Engineer: The target is N-acetylmuramoyl-L-alanine amidase, with this sequence: MRKIEKIIIHCSATPPQSDIGVREIDMWHKERGWKGCGYHYVIKRDGEIQKGRGVEEIGAHTKGFNAKSIGICLVGGVDKNGKARDTKTQKQEASLRALLGELTEEFKGAEVLGHRDLDPNKECPSFDVRRWLNV

The starting minibinder is: QLDAIENDAIDELHDLFEAGLGERELRRRVARAVRKYIREHRRAARTRRDRRRYRRFRRHLRAIARRLMREFLAKLAAQ

Folding the sequences together gives this model.
Amino acid sequence: MRKIEKIIIHCSATPPQSDIGVREIDMWHKERGWKGCGYHYVIKRDGEIQKGRGVEEIGAHTKGFNAKSIGICLVGGVDKNGKARDTKTQKQEASLRALLGELTEEFKGAEVLGHRDLDPNKECPSFDVRRWLNV
Amino acid sequence: QLDAIENDAIDELHDLFEAGLGERELRRRVARAVRKYIREHRRAARTRRDRRRYRRFRRHLRAIARRLMREFLAKLAAQ
Repeated sequence: MRKIEKIIIHCSATPPQSDIGVREIDMWHKERGWKGCGYHYVIKRDGEIQKGRGVEEIGAHTKGFNAKSIGICLVGGVDKNGKARDTKTQKQEASLRALLGELTEEFKGAEVLGHRDLDPNKECPSFDVRRWLNV
Repeated sequence: QLDAIENDAIDELHDLFEAGLGERELRRRVARAVRKYIREHRRAARTRRDRRRYRRFRRHLRAIARRLMREFLAKLAAQ
């Protein structure tokens, strides 16, 4: 089993009207040249948790950090005009907290953070994960 | 590890084409990135199976870079 040091939260950068999930992300990531969905989990707007890449597979979501991390994608992250916004639904928030509870128990010591915490040029996932974890 | 190198290489190519660089600078950085990841992959390839994977990766990465450059140039021509 590969060592997991980080659980990294991403968004799809899609507006609230986009009804997308792992199937669409898989198609988009293949078009970019990856084998398929680079995230391990995708949380749809209705809170459904979909499995992406298997947790033993190295992801394709955070350059330089893929080898020892789990990537979770929240569908959303921009408003109707494409501007970065915290668009999490109540159901997505509940699902994310539940999933993180499971993953942090399984991967003890793993740090939970957002993509923008590792890449200052990114707004993804459009909210402050560390602050959110404290509420 | 070969998976991480492959994933990072594709990510870096897309980052470069999305960075708003001018054509000359973009060409220079893309060539550098491609050479860098090809070299890293080759150095990490230890087995006969890894060497075949290396040749596939080299072709794939170069094909992605060429496709992205064509798309970039087409967008410039449409402006």

Analyst: All structures and outcomes here are computed predictions, untested by experiment.

Engineer: The binder's Ile10 rests against the target's Gly33 and Trp34. What does isoleucine 10 to leucine do?

Analyst: Predicted affinity decreases, and the mutant has no reliable placement on the target. Leucine is the same size but branches differently, so shape probably matters here. Ile10 stays.

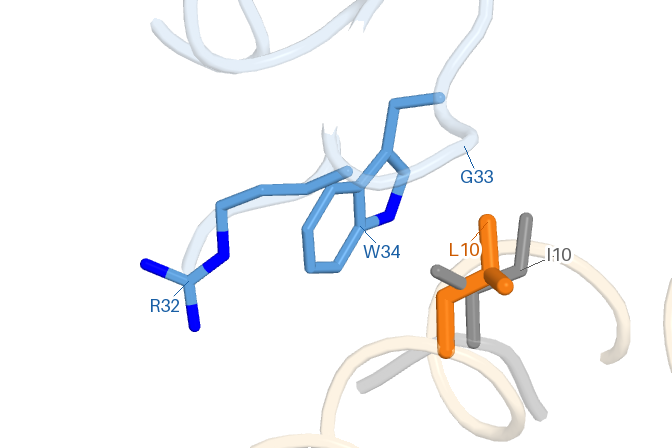
Isoleucine 10 to leucine, with the old side chain gray, the new one orange, and target Arg32, Gly33 and Trp34 blue. Here and below, any dashes link polar atoms that lie close in one sampled model; some don't hold up in repeat predictions, and the text doesn't count them.

Engineer: The binder's Arg53, in helix 3, lies near the target's Lys35. What about arginine 53 to glutamate?

Analyst: Predicted binding is much stronger. Glu53 makes no lasting target contact, so the gain likely comes from removing repulsion between positive charges. This mutant becomes the working design.

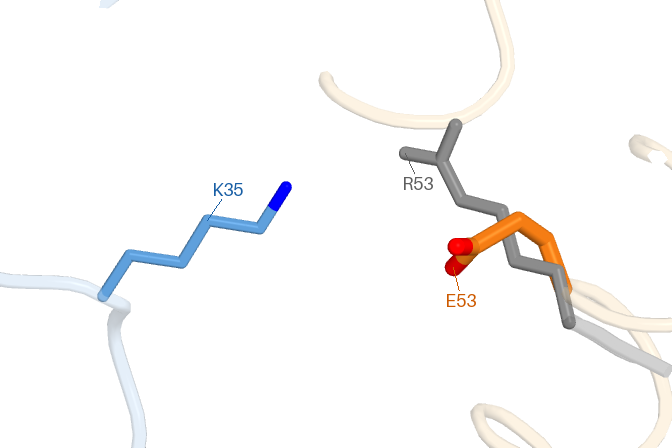
Arginine 53 to glutamate, beside target Lys35.

Engineer: In helix 1, Asn7 touches the target's Trp34 and Ala60, makes a backbone hydrogen bond with Trp34, and bonds to Gly59's backbone. How does asparagine 7 to threonine fare?

Analyst: It is expected to hurt badly. Thr7 keeps the Trp34 and Ala60 contacts but loses the Gly59 bond, perhaps because it is too short. The binder's Asp8 also loses its bond to target Gly64, and His60 its packing against target Gly33.

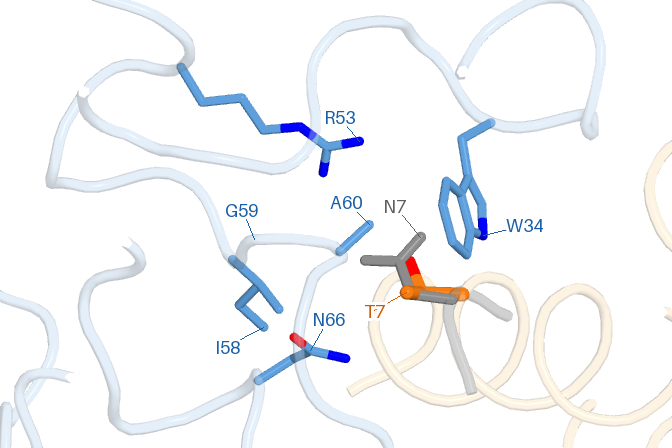
Asparagine 7 to threonine, near target Trp34, Gly59 and Ala60.

Engineer: The binder's His60 lies against the target's Gly33 and hydrogen-bonds to its backbone. And histidine 60 to asparagine?

Analyst: Predicted binding is weaker. Asn60 has no stable contact, and the binder's Arg67 loses its bond to the backbone of target Glu31. Histidine's longer reach may hold helix 3 against this stretch.

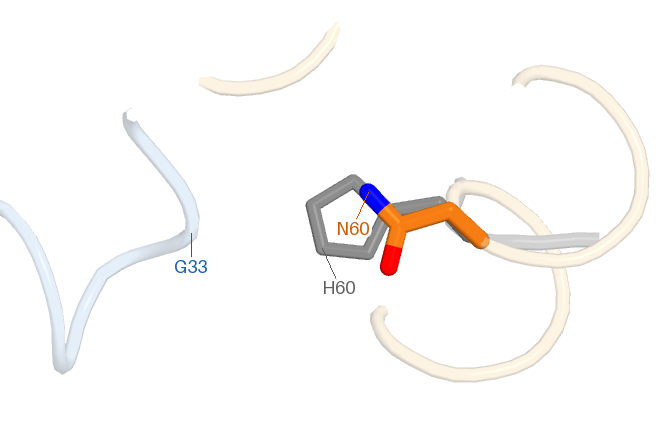
Histidine 60 to asparagine, beside target Gly33.

Engineer: Back at Asn7, next to the target's Trp34, Gly59 and Ala60, what does asparagine 7 to glutamate do?

Analyst: Predicted affinity decreases sharply, and no convincing bound arrangement emerges. Glutamate is longer and lacks the amide's hydrogen-bond donor, which probably suits the target backbone poorly.

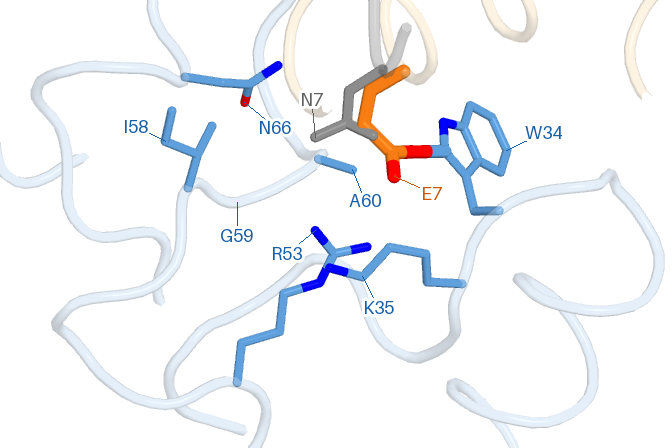
Asparagine 7 to glutamate, near target Trp34, Gly59 and Ala60.

Engineer: And asparagine 7 to leucine, among those same neighbours?

Analyst: Predicted binding is far weaker, with the binder's position uncertain. Leucine is roughly asparagine's size, but its side chain cannot hydrogen-bond, suggesting that filling the space is not enough.

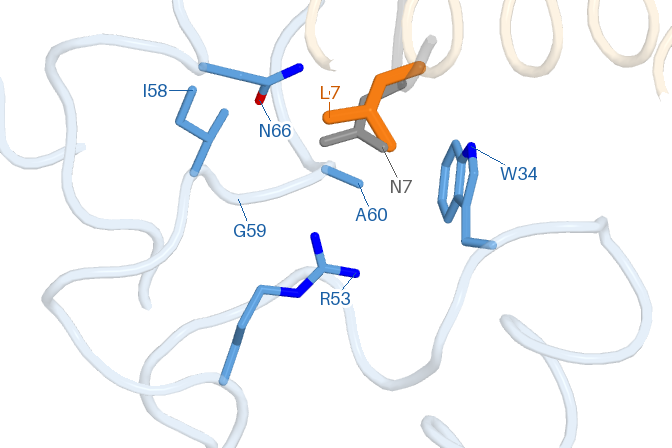
Asparagine 7 to leucine, near target Trp34, Gly59 and Ala60.

Engineer: The binder's Ala4 sits against the target's Ile58. What happens with alanine 4 to glutamate?

Analyst: The swap is expected to hurt greatly. Glu4 only grazes the target's Ile58 and Ala67. The binder's Asn7 loses its hold on target Trp34, and Asp8 its contact with target Lys63, while Ile10 and Asp11 pick up target Arg32. A long, charged side chain in this hydrophobic spot may shift helix 1.

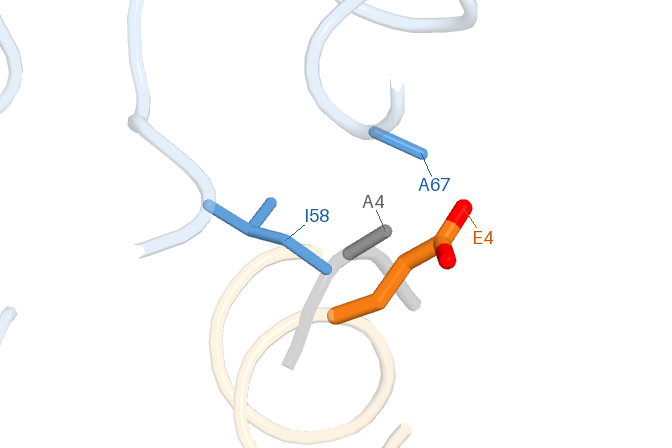
Alanine 4 to glutamate, beside target Ile58 and Ala67.

Engineer: The binder's His14 leans on the target's Arg32 and hydrogen-bonds to its backbone. What about histidine 14 to asparagine?

Analyst: There is a large decrease in predicted affinity, and the mutant cannot be placed with confidence. The ring probably supplies both reach and packing surface that a small amide cannot match.

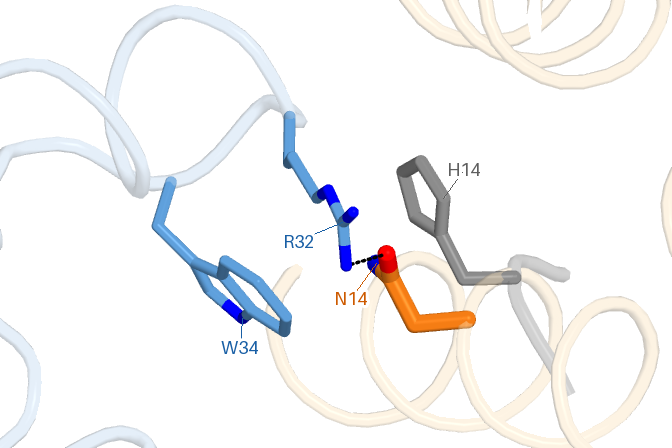
Histidine 14 to asparagine, near target Arg32 and Trp34.

Engineer: The binder's Asp15 forms salt bridges with the target's Lys63 and Lys122. How does aspartate 15 to tyrosine do?

Analyst: Predicted binding is much weaker, with no dependable structure for the complex. A bulky, neutral ring presumably forfeits the attraction to those lysines.

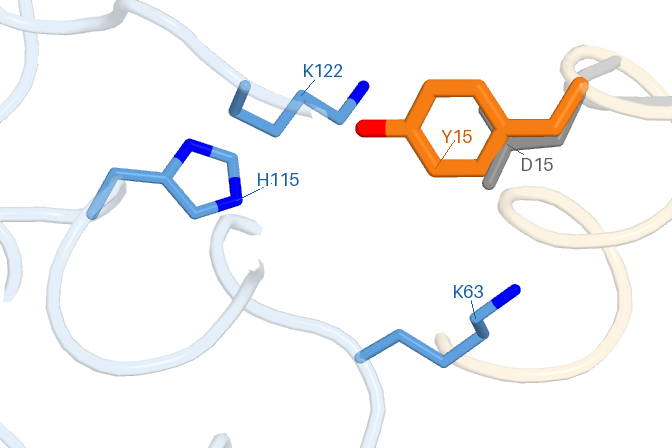
Aspartate 15 to tyrosine, overlaid on the earlier design's pose, with target Lys63, His115 and Lys122.

Engineer: What does isoleucine 10 to valine do where the binder meets the target's Gly33 and Trp34?

Analyst: Predicted affinity decreases steeply. Val10 still touches both residues, so the contacts do not explain the drop. The smaller side chain may fit less snugly.

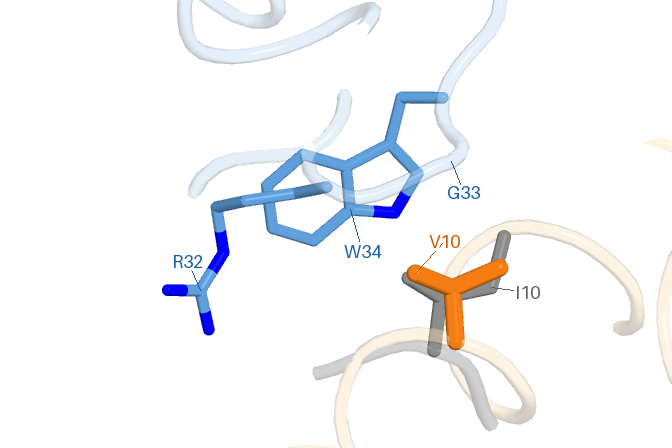
Isoleucine 10 to valine, near target Arg32, Gly33 and Trp34.

Engineer: Glu71, in the binder's helix 3, has no consistent target contact. What about glutamate 71 to arginine?

Analyst: This is expected to help. Arg71 forms a salt bridge with the target's Glu31, so reversing the charge likely adds an anchor. The swap joins Glu53 in the working design.

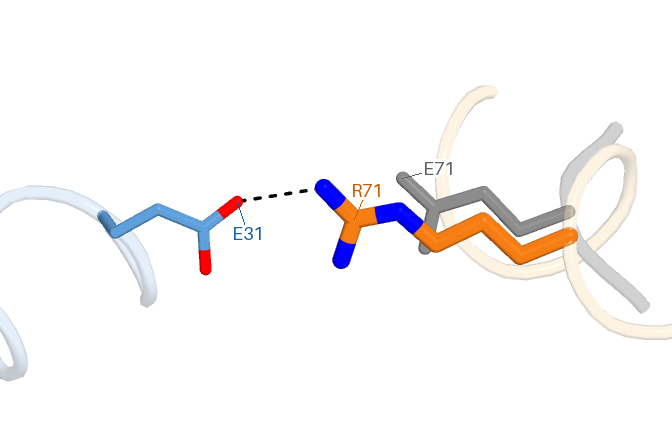
Glutamate 71 to arginine, beside target Glu31.

Engineer: The binder's Asp11 touches the target's Trp34 and Lys63. And aspartate 11 to methionine?

Analyst: Predicted affinity increases. Met11 keeps those neighbours and reaches the target's Ala60, His61 and Thr62, while the binder's Asp3 gains contact with target Ile58. A flexible, nonpolar chain seems to fill the space between these loops better than a short acid. The working design takes on Met11.

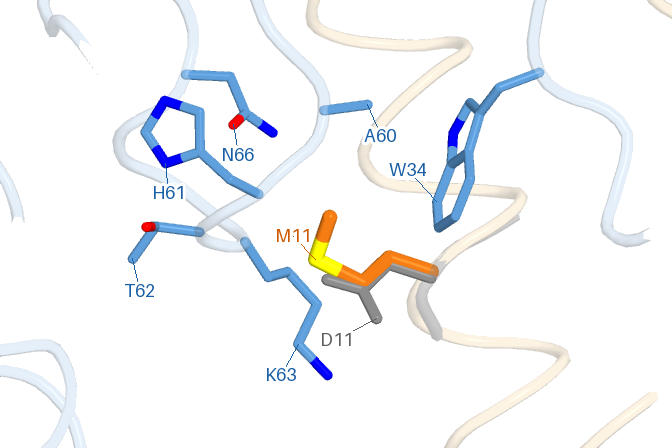
Aspartate 11 to methionine, among target Trp34, Ala60, His61, Thr62 and Lys63.

Engineer: With Ile10 still against the target's Gly33 and Trp34, what does isoleucine 10 to histidine do?

Analyst: It is expected to hurt severely, and no trustworthy binding position appears. A flat, polar ring is probably a poor substitute for isoleucine's branched hydrocarbon.

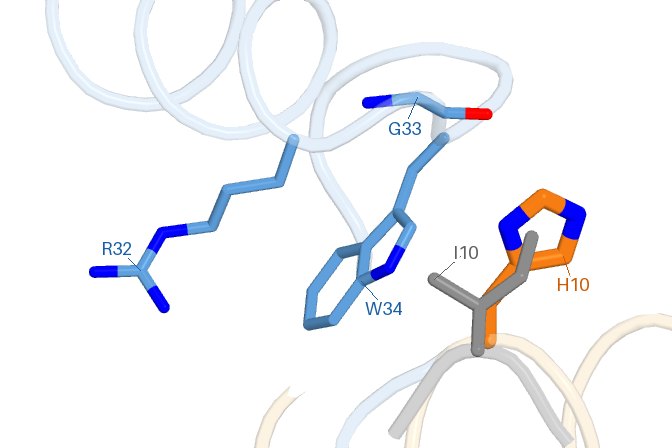
Isoleucine 10 to histidine, near target Arg32, Gly33 and Trp34.

Engineer: His14 both touches and hydrogen-bonds to the target's Arg32. How does histidine 14 to methionine fare?

Analyst: Predicted binding is far weaker. Met14 still touches Arg32, but without the bond. The binder's Glu18 loses its salt bridge to that arginine, Asn7 its backbone bond with target Trp34, and Asp3 its contact with target Ile58. Binder Ile10 now meets Arg32, and Asp15 sits near the target's like-charged Asp119. Histidine may help align the whole helix.

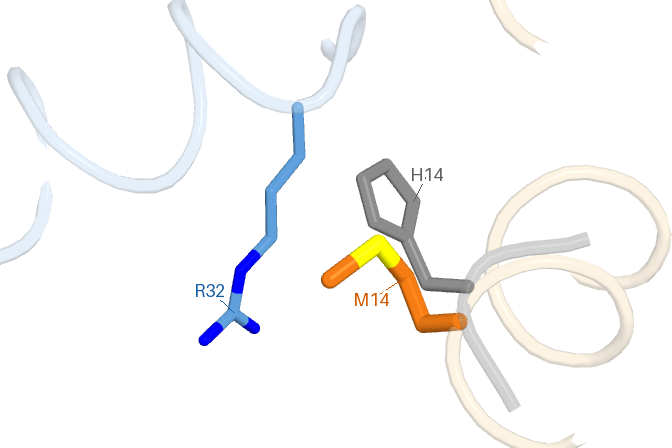
Histidine 14 to methionine, beside target Arg32.

Engineer: Asn7 retains its links to the target's Trp34, Gly59 and Ala60. What about asparagine 7 to aspartate?

Analyst: Predicted affinity decreases greatly. Asp7 keeps the Trp34 and Ala60 contacts and gains a salt bridge with the target's own Arg53, but the Gly59 bond disappears. Binder Asp3 also loses target Ile58, and Asp15 its bridge to target Lys63. As with the other swaps here, the missing amide donor is a likely cause.

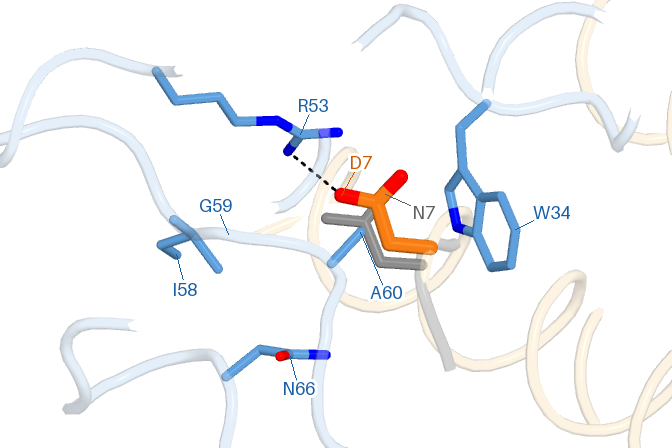
Asparagine 7 to aspartate, near target Trp34, Arg53, Gly59 and Ala60.

Engineer: With Met11 and Arg71 now in the binder, what does isoleucine 10 to valine do against the target's Gly33 and Trp34?

Analyst: Predicted binding is weaker than the working design's. Val10 keeps both contacts, and the binder's Glu12 gains a salt bridge with target Lys63, so again the contacts leave the loss unexplained.

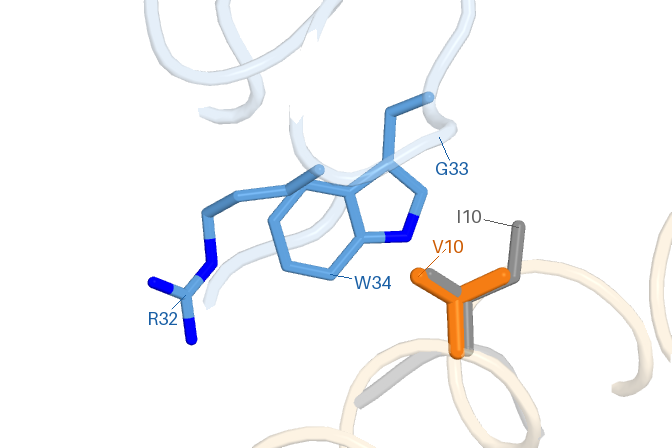
Isoleucine 10 to valine, beside target Arg32, Gly33 and Trp34.

Engineer: Which design comes out best overall?

Analyst: The one combining arginine 53 to glutamate, glutamate 71 to arginine and aspartate 11 to methionine. Its predicted binding is much stronger than the starting design's, and its interface is modelled with confidence.

Its sequence is: QLDAIENDAIMELHDLFEAGLGERELRRRVARAVRKYIREHRRAARTRRDRREYRRFRRHLRAIARRLMRRFLAKLAAQ

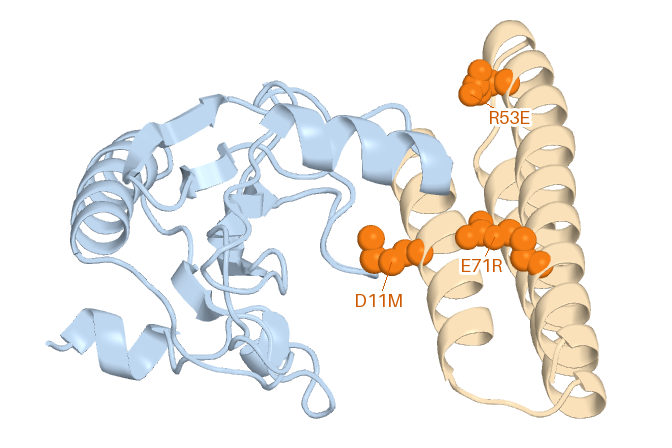
The final complex, with the target pale blue, the binder pale orange, and side chains that differ from the start as orange spheres.

Engineer: What does this target want from a binder?

Analyst: The predictions favor a closely fitted helix 1 around the target's Trp34 and its loop from Ile58 to Ala67. That means a small alanine at binder position 4, isoleucine's particular shape at 10, and a flexible nonpolar chain at 11. They also favor side chains that hydrogen-bond to the target backbone: Asn7, His14 and, from helix 3, His60. The binder's Asp8 and Arg67 make such bonds too, though no swap tests them.

Around that core, the predictions favor complementary charges: acids at binder positions 15 and 18 facing target Lys63 and Arg32, arginine at 71 facing target Glu31, and glutamate rather than arginine at 53. They argue against positive charge near target Lys35, a long acid at position 4, reshaping position 10, and giving up a bond to the target backbone, even in exchange for a salt bridge.